# Nanobody design against the KikA protein

The target is the IncN plasmid KikA protein from Burkholderia.

Target sequence: MKIRMLSLAAIVLAAAVSGQAEAKDNNDACGAILCLVGEAMGQGGGRACTPYLAKYFAIQVFHHGFSASRTASARRDFLNQCSSGDPAQKSLIDSRYGSKRDGP

Starting nanobody, numbered sequentially along the chain: QVQLQESGGGLVEAGGSLRLSCLGSGLFSSLLAVGWFRQAPGKEREFVASIFFAGGTTNYADSVKGRFTISRDNAKNTVYLQMSSLKPEDTAVYYCAGLDGSPSFVWGQGTQVTVSS

Predicted structure:
Amino acid sequence: MKIRMLSLAAIVLAAAVSGQAEAKDNNDACGAILCLVGEAMGQGGGRACTPYLAKYFAIQVFHHGFSASRTASARRDFLNQCSSGDPAQKSLIDSRYGSKRDGP
Amino acid sequence: QVQLQESGGGLVEAGGSLRLSCLGSGLFSSLLAVGWFRQAPGKEREFVASIFFAGGTTNYADSVKGRFTISRDNAKNTVYLQMSSLKPEDTAVYYCAGLDGSPSFVWGQGTQVTVSS
Repeated sequence: MKIRMLSLAAIVLAAAVSGQAEAKDNNDACGAILCLVGEAMGQGGGRACTPYLAKYFAIQVFHHGFSASRTASARRDFLNQCSSGDPAQKSLIDSRYGSKRDGP
Repeated sequence: QVQLQESGGGLVEAGGSLRLSCLGSGLFSSLLAVGWFRQAPGKEREFVASIFFAGGTTNYADSVKGRFTISRDNAKNTVYLQMSSLKPEDTAVYYCAGLDGSPSFVWGQGTQVTVSS
């Protein structure tokens, strides 16, 4: 039985597909959580957080006009691409920002 | 892009203390925030603590509040996680991660912490 190399190759391939993998932390989502928690606590990350906040608030869902509930659900799905993110922080972000059409 | 390296992990008895270090290289002065995360065997990686550099605001997961302290030393390009009152549940690989001004969010390689009962 000499098939030890196949397991390493499979692991490497999984690691290489980082940007779209649901099982891996999406750095845009992880950065967004950090930045949005800072906003919620009254201390933003300044210019470095601008693209992360922009990505989060650019998620808008329309269904016969702006849909706050569908938007909040889509934003929650985005934050969950950071599987390492704290559930309490995700809930805080959802409650403060999830249904808002525009960012702060 | 900044590069991060954790150190200070090891084996410690329950109730003990340990200090982790997250050393930044290159662009450390451009870092705006650092977070510590951990991954226990068979579990998803989870948030532990974070610090924003501009105002020094810190945040902690509920499971570590009162036991862990995040701090920084800009002269040494280092962020620390001081862990006290360690429990077997704290056993994990600990990762630091940083948000820099380029912007990017980057992960360190991880350091093992093992808390024996």

All structures and binding outcomes described here are computed predictions, with no affinity measurements behind them.

## 1. T57A

The first mutation shortens Thr57 in CDR2. Its original contacts are unknown, since the starting nanobody cannot be placed reliably on the target. Predicted affinity rises, and this design becomes the current lead. Ala57 rests against the target's Gln43, so a methyl group may fit beside this loop more easily than a branched, polar side chain.

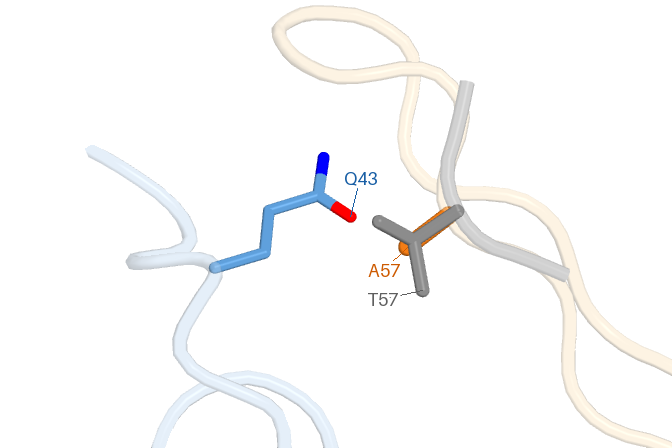
T57A near target Gln43, with the old side chain gray, the new one orange and target residues blue. Each close-up shows one of several predicted models, with close polar atoms joined by dashes; the text counts only contacts that most of the models share.

## 2. G55D/S104G

Gly55 in CDR2 grazes target Gln43, and Ser104 in CDR3 grazes target Tyr52. Replacing both lowers predicted affinity, and the lead is retained. No dependable pose emerges. Either the added charge or a more flexible CDR3 could be responsible.

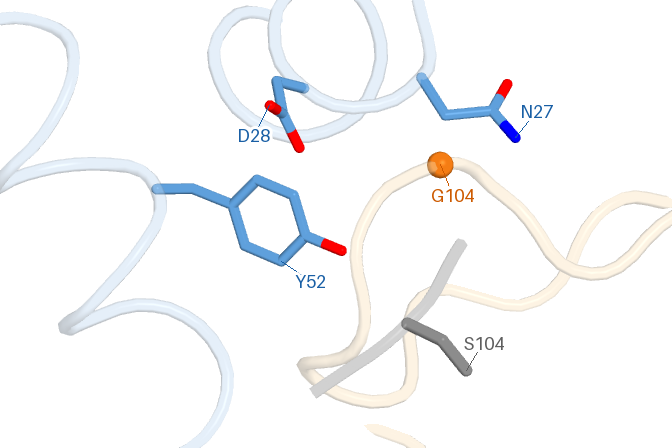
S104G overlaid on the earlier pose, with target Asn27, Asp28 and Tyr52.

## 3. F52Q

The binder's Phe52, in CDR2, lies against target Leu34, Gly38 and Gly45. With glutamine here, predicted affinity is essentially unchanged, and the mutation is not kept. Gln52 hydrogen-bonds to the Leu34 backbone and contacts Gly38. Nearby, the binder's Gly56 backbone gains a hydrogen bond to target Gln43, and Ala57 reaches target Met41. These gains plausibly offset the loss of the ring.

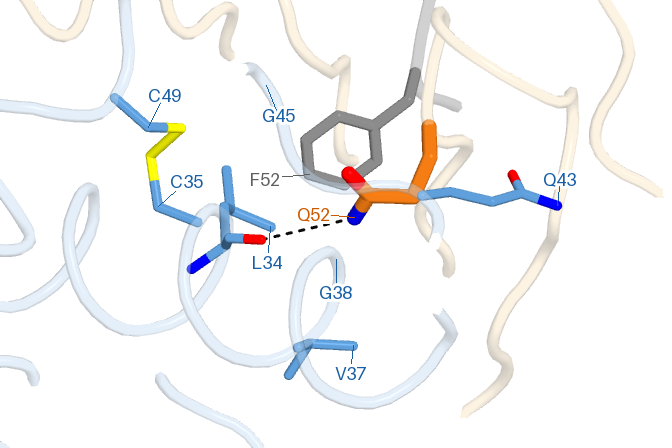
F52Q among target residues including Leu34, Gly38, Gln43 and Gly45.

## 4. P103F

Pro103 in CDR3, which sits against the target's helical Pro51 and Tyr52, becomes phenylalanine. Predicted affinity falls, so proline stays. The model finds no secure placement; the aromatic ring may be too bulky, or the loop may need proline's constrained backbone.

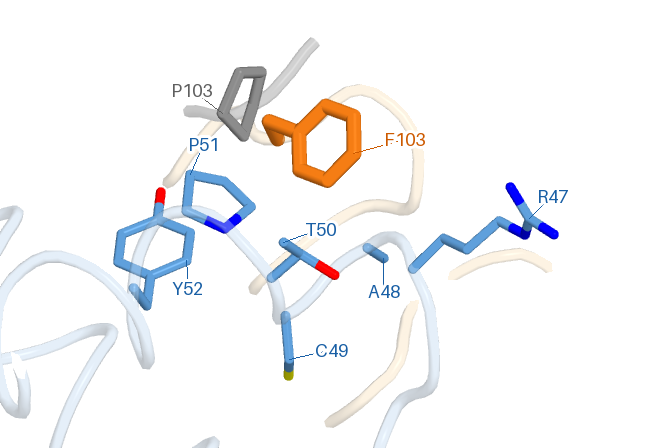
P103F beside target residues Arg47 to Tyr52.

## 5. P103S

Serine now replaces the same proline next to target Pro51 and Tyr52. Again predicted affinity falls, the pose is uncertain and the lead stands. Since both a large and a small substitute fare poorly, proline's rigidity and compact nonpolar shape offer a likelier explanation than size alone.

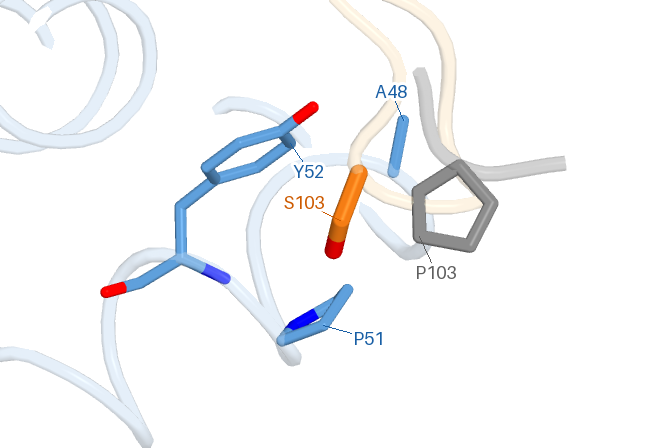
P103S superimposed on the earlier pose, with target Ala48, Pro51 and Tyr52.

## 6. G55L

Gly55, in marginal contact with target Gln43, receives a leucine side chain. The design is set aside because predicted affinity falls. It lacks a reliable pose, and one possibility is that a projecting hydrophobic group is awkward beside this polar target residue.

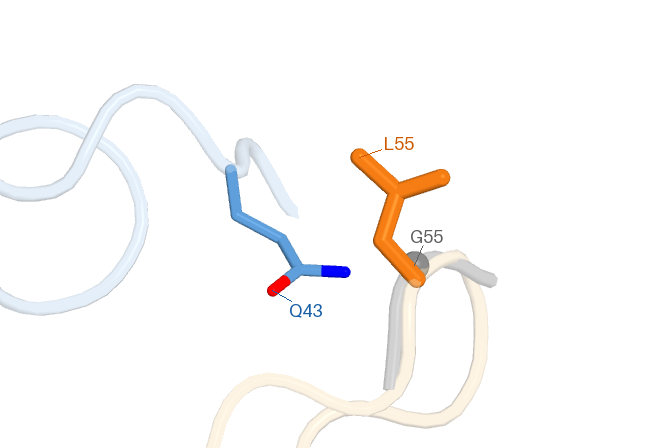
G55L next to target Gln43.

## 7. F105T

Threonine replaces Phe105 in CDR3, whose ring covers target Asn27, Cys30, Gly31 and Leu34 while its backbone hydrogen-bonds to Asn27. Predicted affinity drops, and phenylalanine is retained. The complex is no longer well defined. Glycine leaves a helix surface open to a flat ring, and threonine is probably too short to cover it.

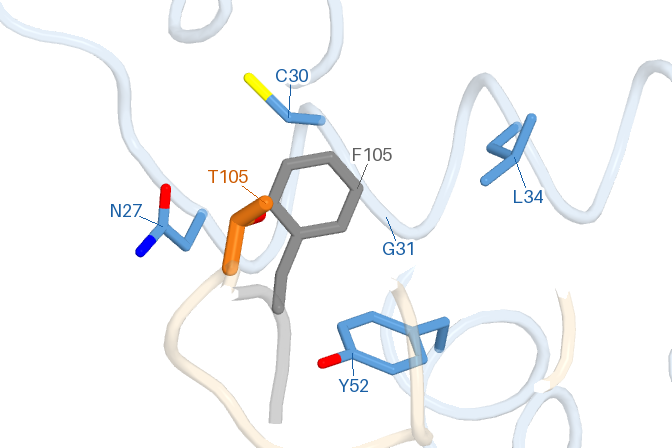
F105T placed on the earlier pose, with target Asn27, Cys30, Gly31, Leu34 and Tyr52.

## 8. F105Y

This mutation adds a hydroxyl to the ring lying over target Asn27, Cys30, Gly31 and Leu34. The result is a fall in predicted affinity, leaving the lead as it is. No convincing pose is found. Aromaticity alone seems insufficient, perhaps because the hydroxyl has neither room nor a partner.

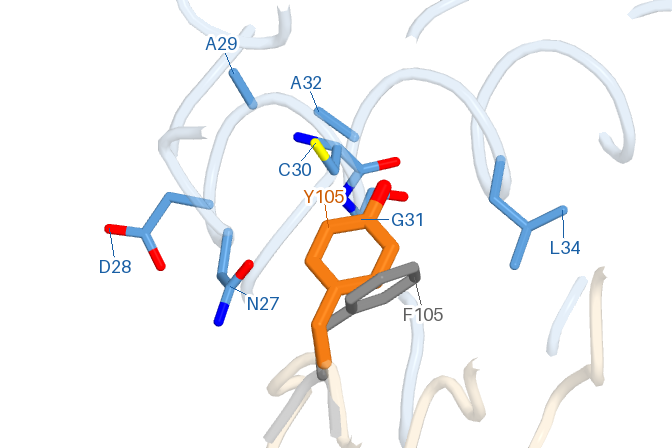
F105Y placed on the earlier pose, with target Asn27 to Ala32 and Leu34.

## 9. F52Y/L99R

Both mutations concern binder residues that touch target Leu34: Phe52 also meets Gly38 and Gly45, while Leu99 in CDR3 also meets target Tyr52. Predicted affinity falls sharply, and the pair is discarded. The pose becomes unreliable. Burying arginine's charge against nonpolar residues could be costly, but this design cannot separate the two effects.

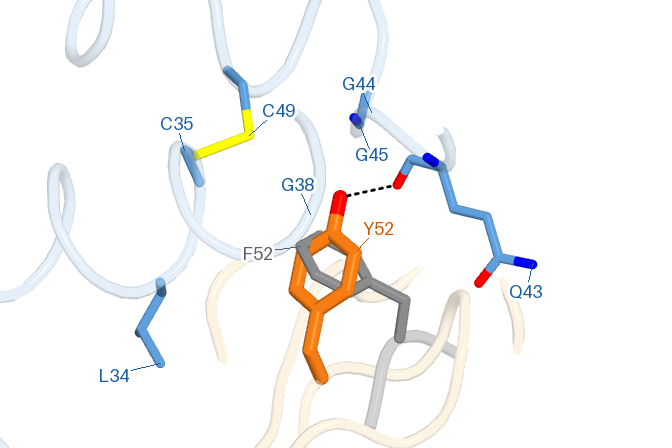
F52Y among target residues including Leu34, Gly38 and Gly45.

## 10. S104G

Ser104, which only brushes target Tyr52, is now changed to glycine alone. Predicted affinity falls here too, so serine remains. The design has no trustworthy pose. So slight a contact hardly explains the loss; glycine may instead loosen the backbone between Pro103 and Phe105. This mutation could also account for the result of design 2.

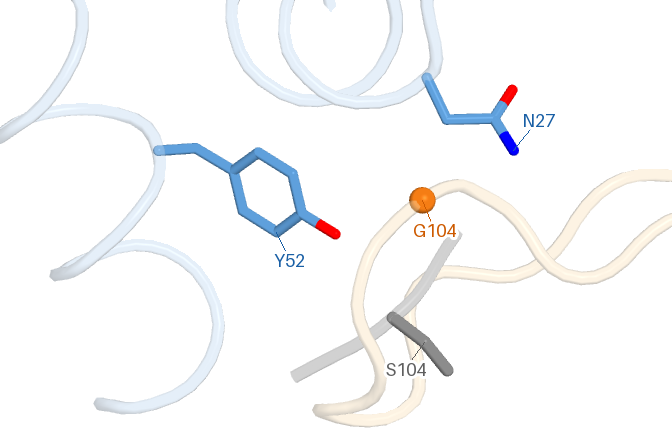
S104G overlaid on the earlier pose, with target Asn27 and Tyr52.

## 11. T58I

Isoleucine replaces Thr58, a CDR2 residue in faint contact with target Met41. The lead is kept, as predicted affinity falls. The variant cannot be positioned with confidence, and the contacts give no clear reason.

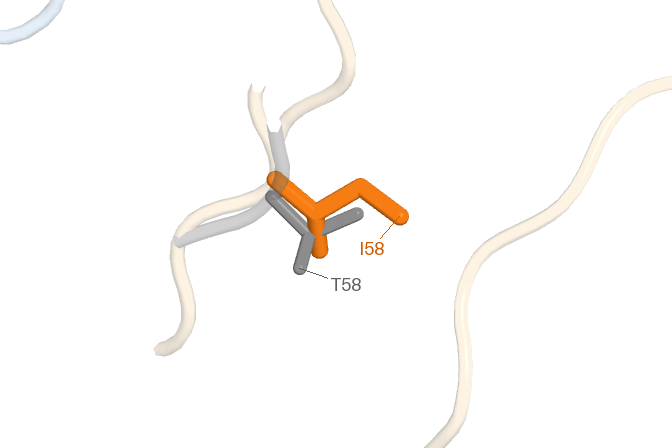
T58I, with no target residue near enough to be drawn.

## 12. L32E/G101S

Leu32 in CDR1 rests on target Ala48, which Gly101 in CDR3 lightly touches. With both replaced, predicted affinity rises sharply, making this design the current lead.

Glu32 still contacts Ala48, whereas Ser101 has no consistent target partner. Elsewhere, Pro103 gains contact with Ala48 and framework Trp107 with target Asp25, while framework Arg45 loses a backbone hydrogen bond to target Ser84. The binder may settle differently, with glutamate suiting a partly exposed site and serine restraining CDR3, but neither mutation can be credited individually.

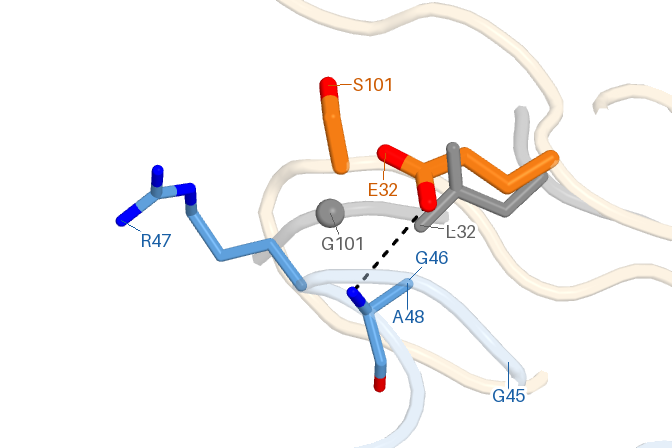
L32E/G101S beside target Gly45, Gly46, Arg47 and Ala48.

## 13. G55P

In the current lead, the Gly55 backbone hydrogen-bonds to target Gln43. Substituting proline leaves predicted affinity about level, and glycine is kept. Pro55 leans against Gln43 without that bond. Its compact ring may compensate through close contact, in a way that leucine apparently could not in the previous lead.

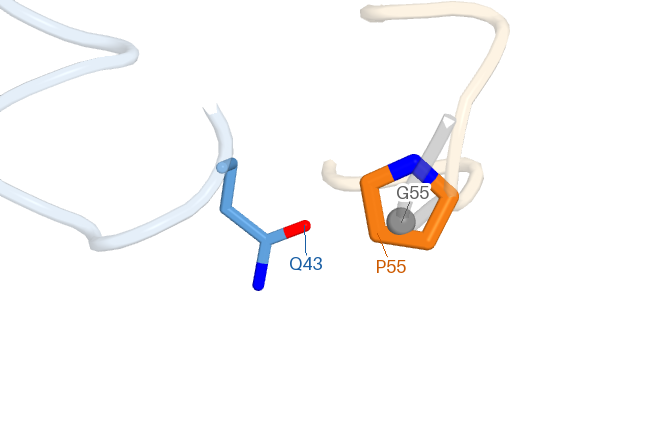
G55P next to target Gln43.

## 14. L99W

Leu99, now lying against target Ala48 and Tyr52, is enlarged to tryptophan. A steep fall in predicted affinity rules out carrying it forward. No stable placement is obtained. Together with the arginine-containing design, this suggests a confined space that suits a medium-sized aliphatic side chain.

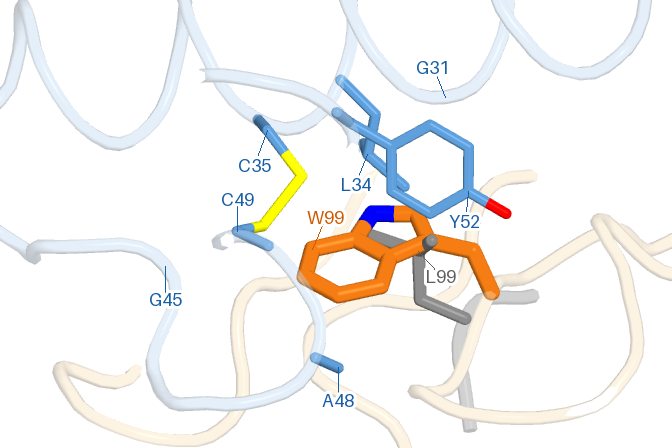
L99W superimposed on the earlier pose, with target residues including Leu34, Cys35, Ala48 and Tyr52.

## 15. F52A/F105T

Two binder rings are removed together. Phe52 contacts target Leu34 and Gly38; Phe105 covers target Asn27, Cys30, Gly31, Leu34 and Tyr52, with backbone hydrogen bonds to the first and last of these. Predicted affinity falls greatly, and the lead is unchanged. The pose is indeterminate, probably because much of the packing around Leu34 is gone. F105T was already unfavorable alone, so the cost of F52A remains unknown.

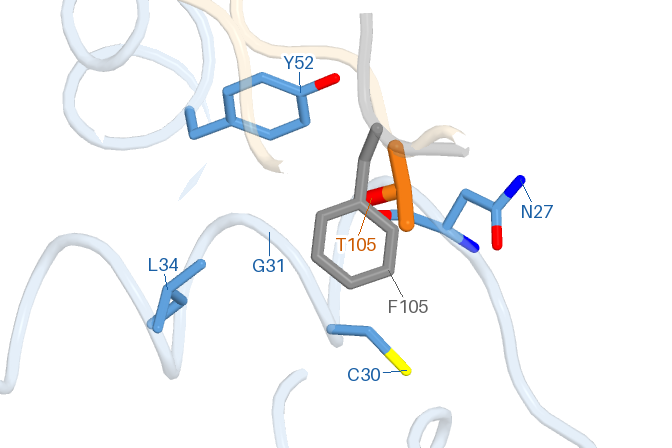
F105T overlaid on the earlier pose, with target Asn27, Cys30, Gly31, Leu34 and Tyr52.

## 16. A33Y/G55D

Ala33 in CDR1 touches target Leu34, and the Gly55 backbone bonds to target Gln43. On mutating both, predicted affinity falls steeply, and neither change is adopted. Tyr33 still contacts Leu34, while Asp55 meets Gln43 without the hydrogen bond. Design 13 tolerated losing that bond, so crowding by tyrosine or aspartate's charge is a more plausible cause, though neither is isolated.

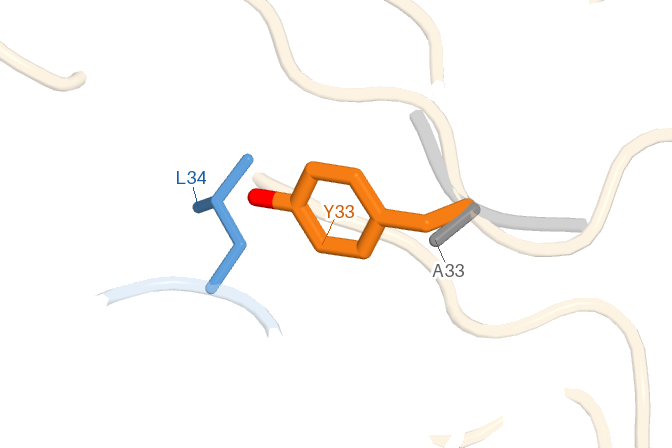
A33Y against target Leu34.

## 17. F52R

Arginine takes the place of the binder's Phe52, over target Leu34 and Gly38. Predicted affinity falls by a wide margin, and the lead holds. The model gives no credible pose. Because neutral glutamine was tolerated earlier, the difficulty is probably arginine's charge or length rather than polarity itself.

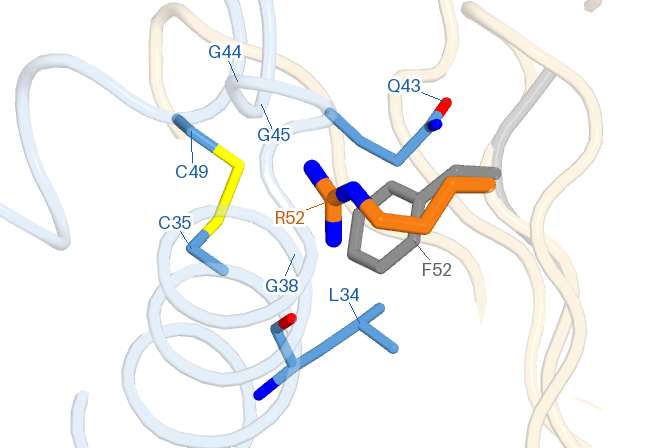
F52R placed on the earlier pose, with target residues including Leu34, Cys35 and Gly38.

## 18. F52Y

The binder's Phe52, again contacting target Leu34 and Gly38, becomes tyrosine with no accompanying mutation. Predicted affinity rises, and the design takes over as the current lead. The ring keeps both contacts, and the new residue hydrogen-bonds to the backbone of each. Tyrosine seems to combine phenylalanine's packing with the polar interaction seen for glutamine. This points to L99R as the liability in design 9, although the lead then was different.

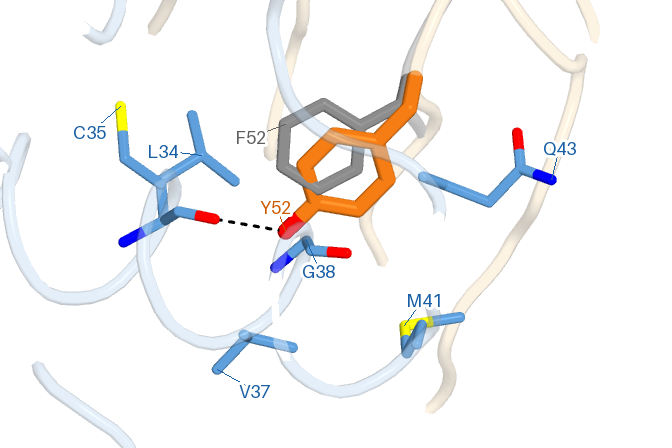
F52Y with target Leu34, Cys35, Val37, Gly38, Met41 and Gln43.

## What the target favors

The best design carries L32E/F52Y/T57A/G101S. Its predicted affinity is far above that of the starting nanobody, and its interface is modelled with confidence.

Final sequence: QVQLQESGGGLVEAGGSLRLSCLGSGLFSSLEAVGWFRQAPGKEREFVASIYFAGGATNYADSVKGRFTISRDNAKNTVYLQMSSLKPEDTAVYYCAGLDSSPSFVWGQGTQVTVSS

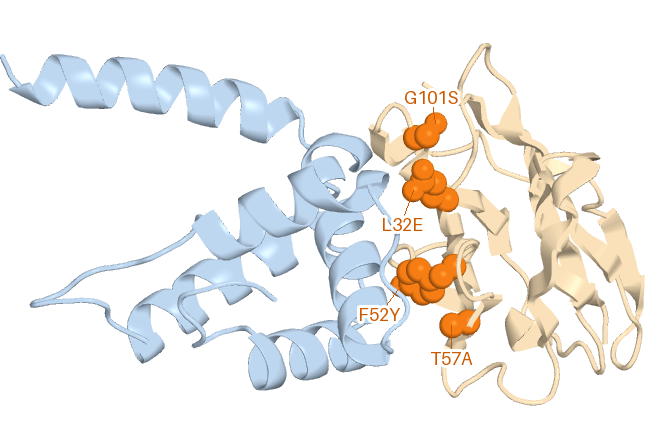
The final complex, with the target pale blue, the binder pale orange and the mutated side chains as orange spheres.

The interface centers on target Leu34, which is surrounded by the binder's Ala33, Tyr52, Leu99 and Phe105. At binder position 52, the predictions favor a neutral aromatic residue able to hydrogen-bond to the target backbone. They favor phenylalanine at 105, over the helix around target Gly31, and leucine at 99, against target Leu34, Cys35 and Tyr52. Proline is preferred at 103, facing target Ala48 and Pro51, with serine following it.

Beside target Gln43, compact binder residues do best: alanine at 57 and glycine or proline at 55. Glu32, introduced together with Ser101, hydrogen-bonds to the target's Ala48 backbone in the final model. The framework also participates, although it was never varied: Arg45 forms a salt bridge with target Asp25, Phe37, Arg45 and Phe47 meet target Ser84, and Trp107 hydrogen-bonds to target Asn27.

The predictions argue against arginine near target Leu34 and, in the binder, against extra bulk at 99, threonine or tyrosine at 105, leucine at 55, isoleucine at 58, and changes likely to loosen CDR3 at 103 and 104.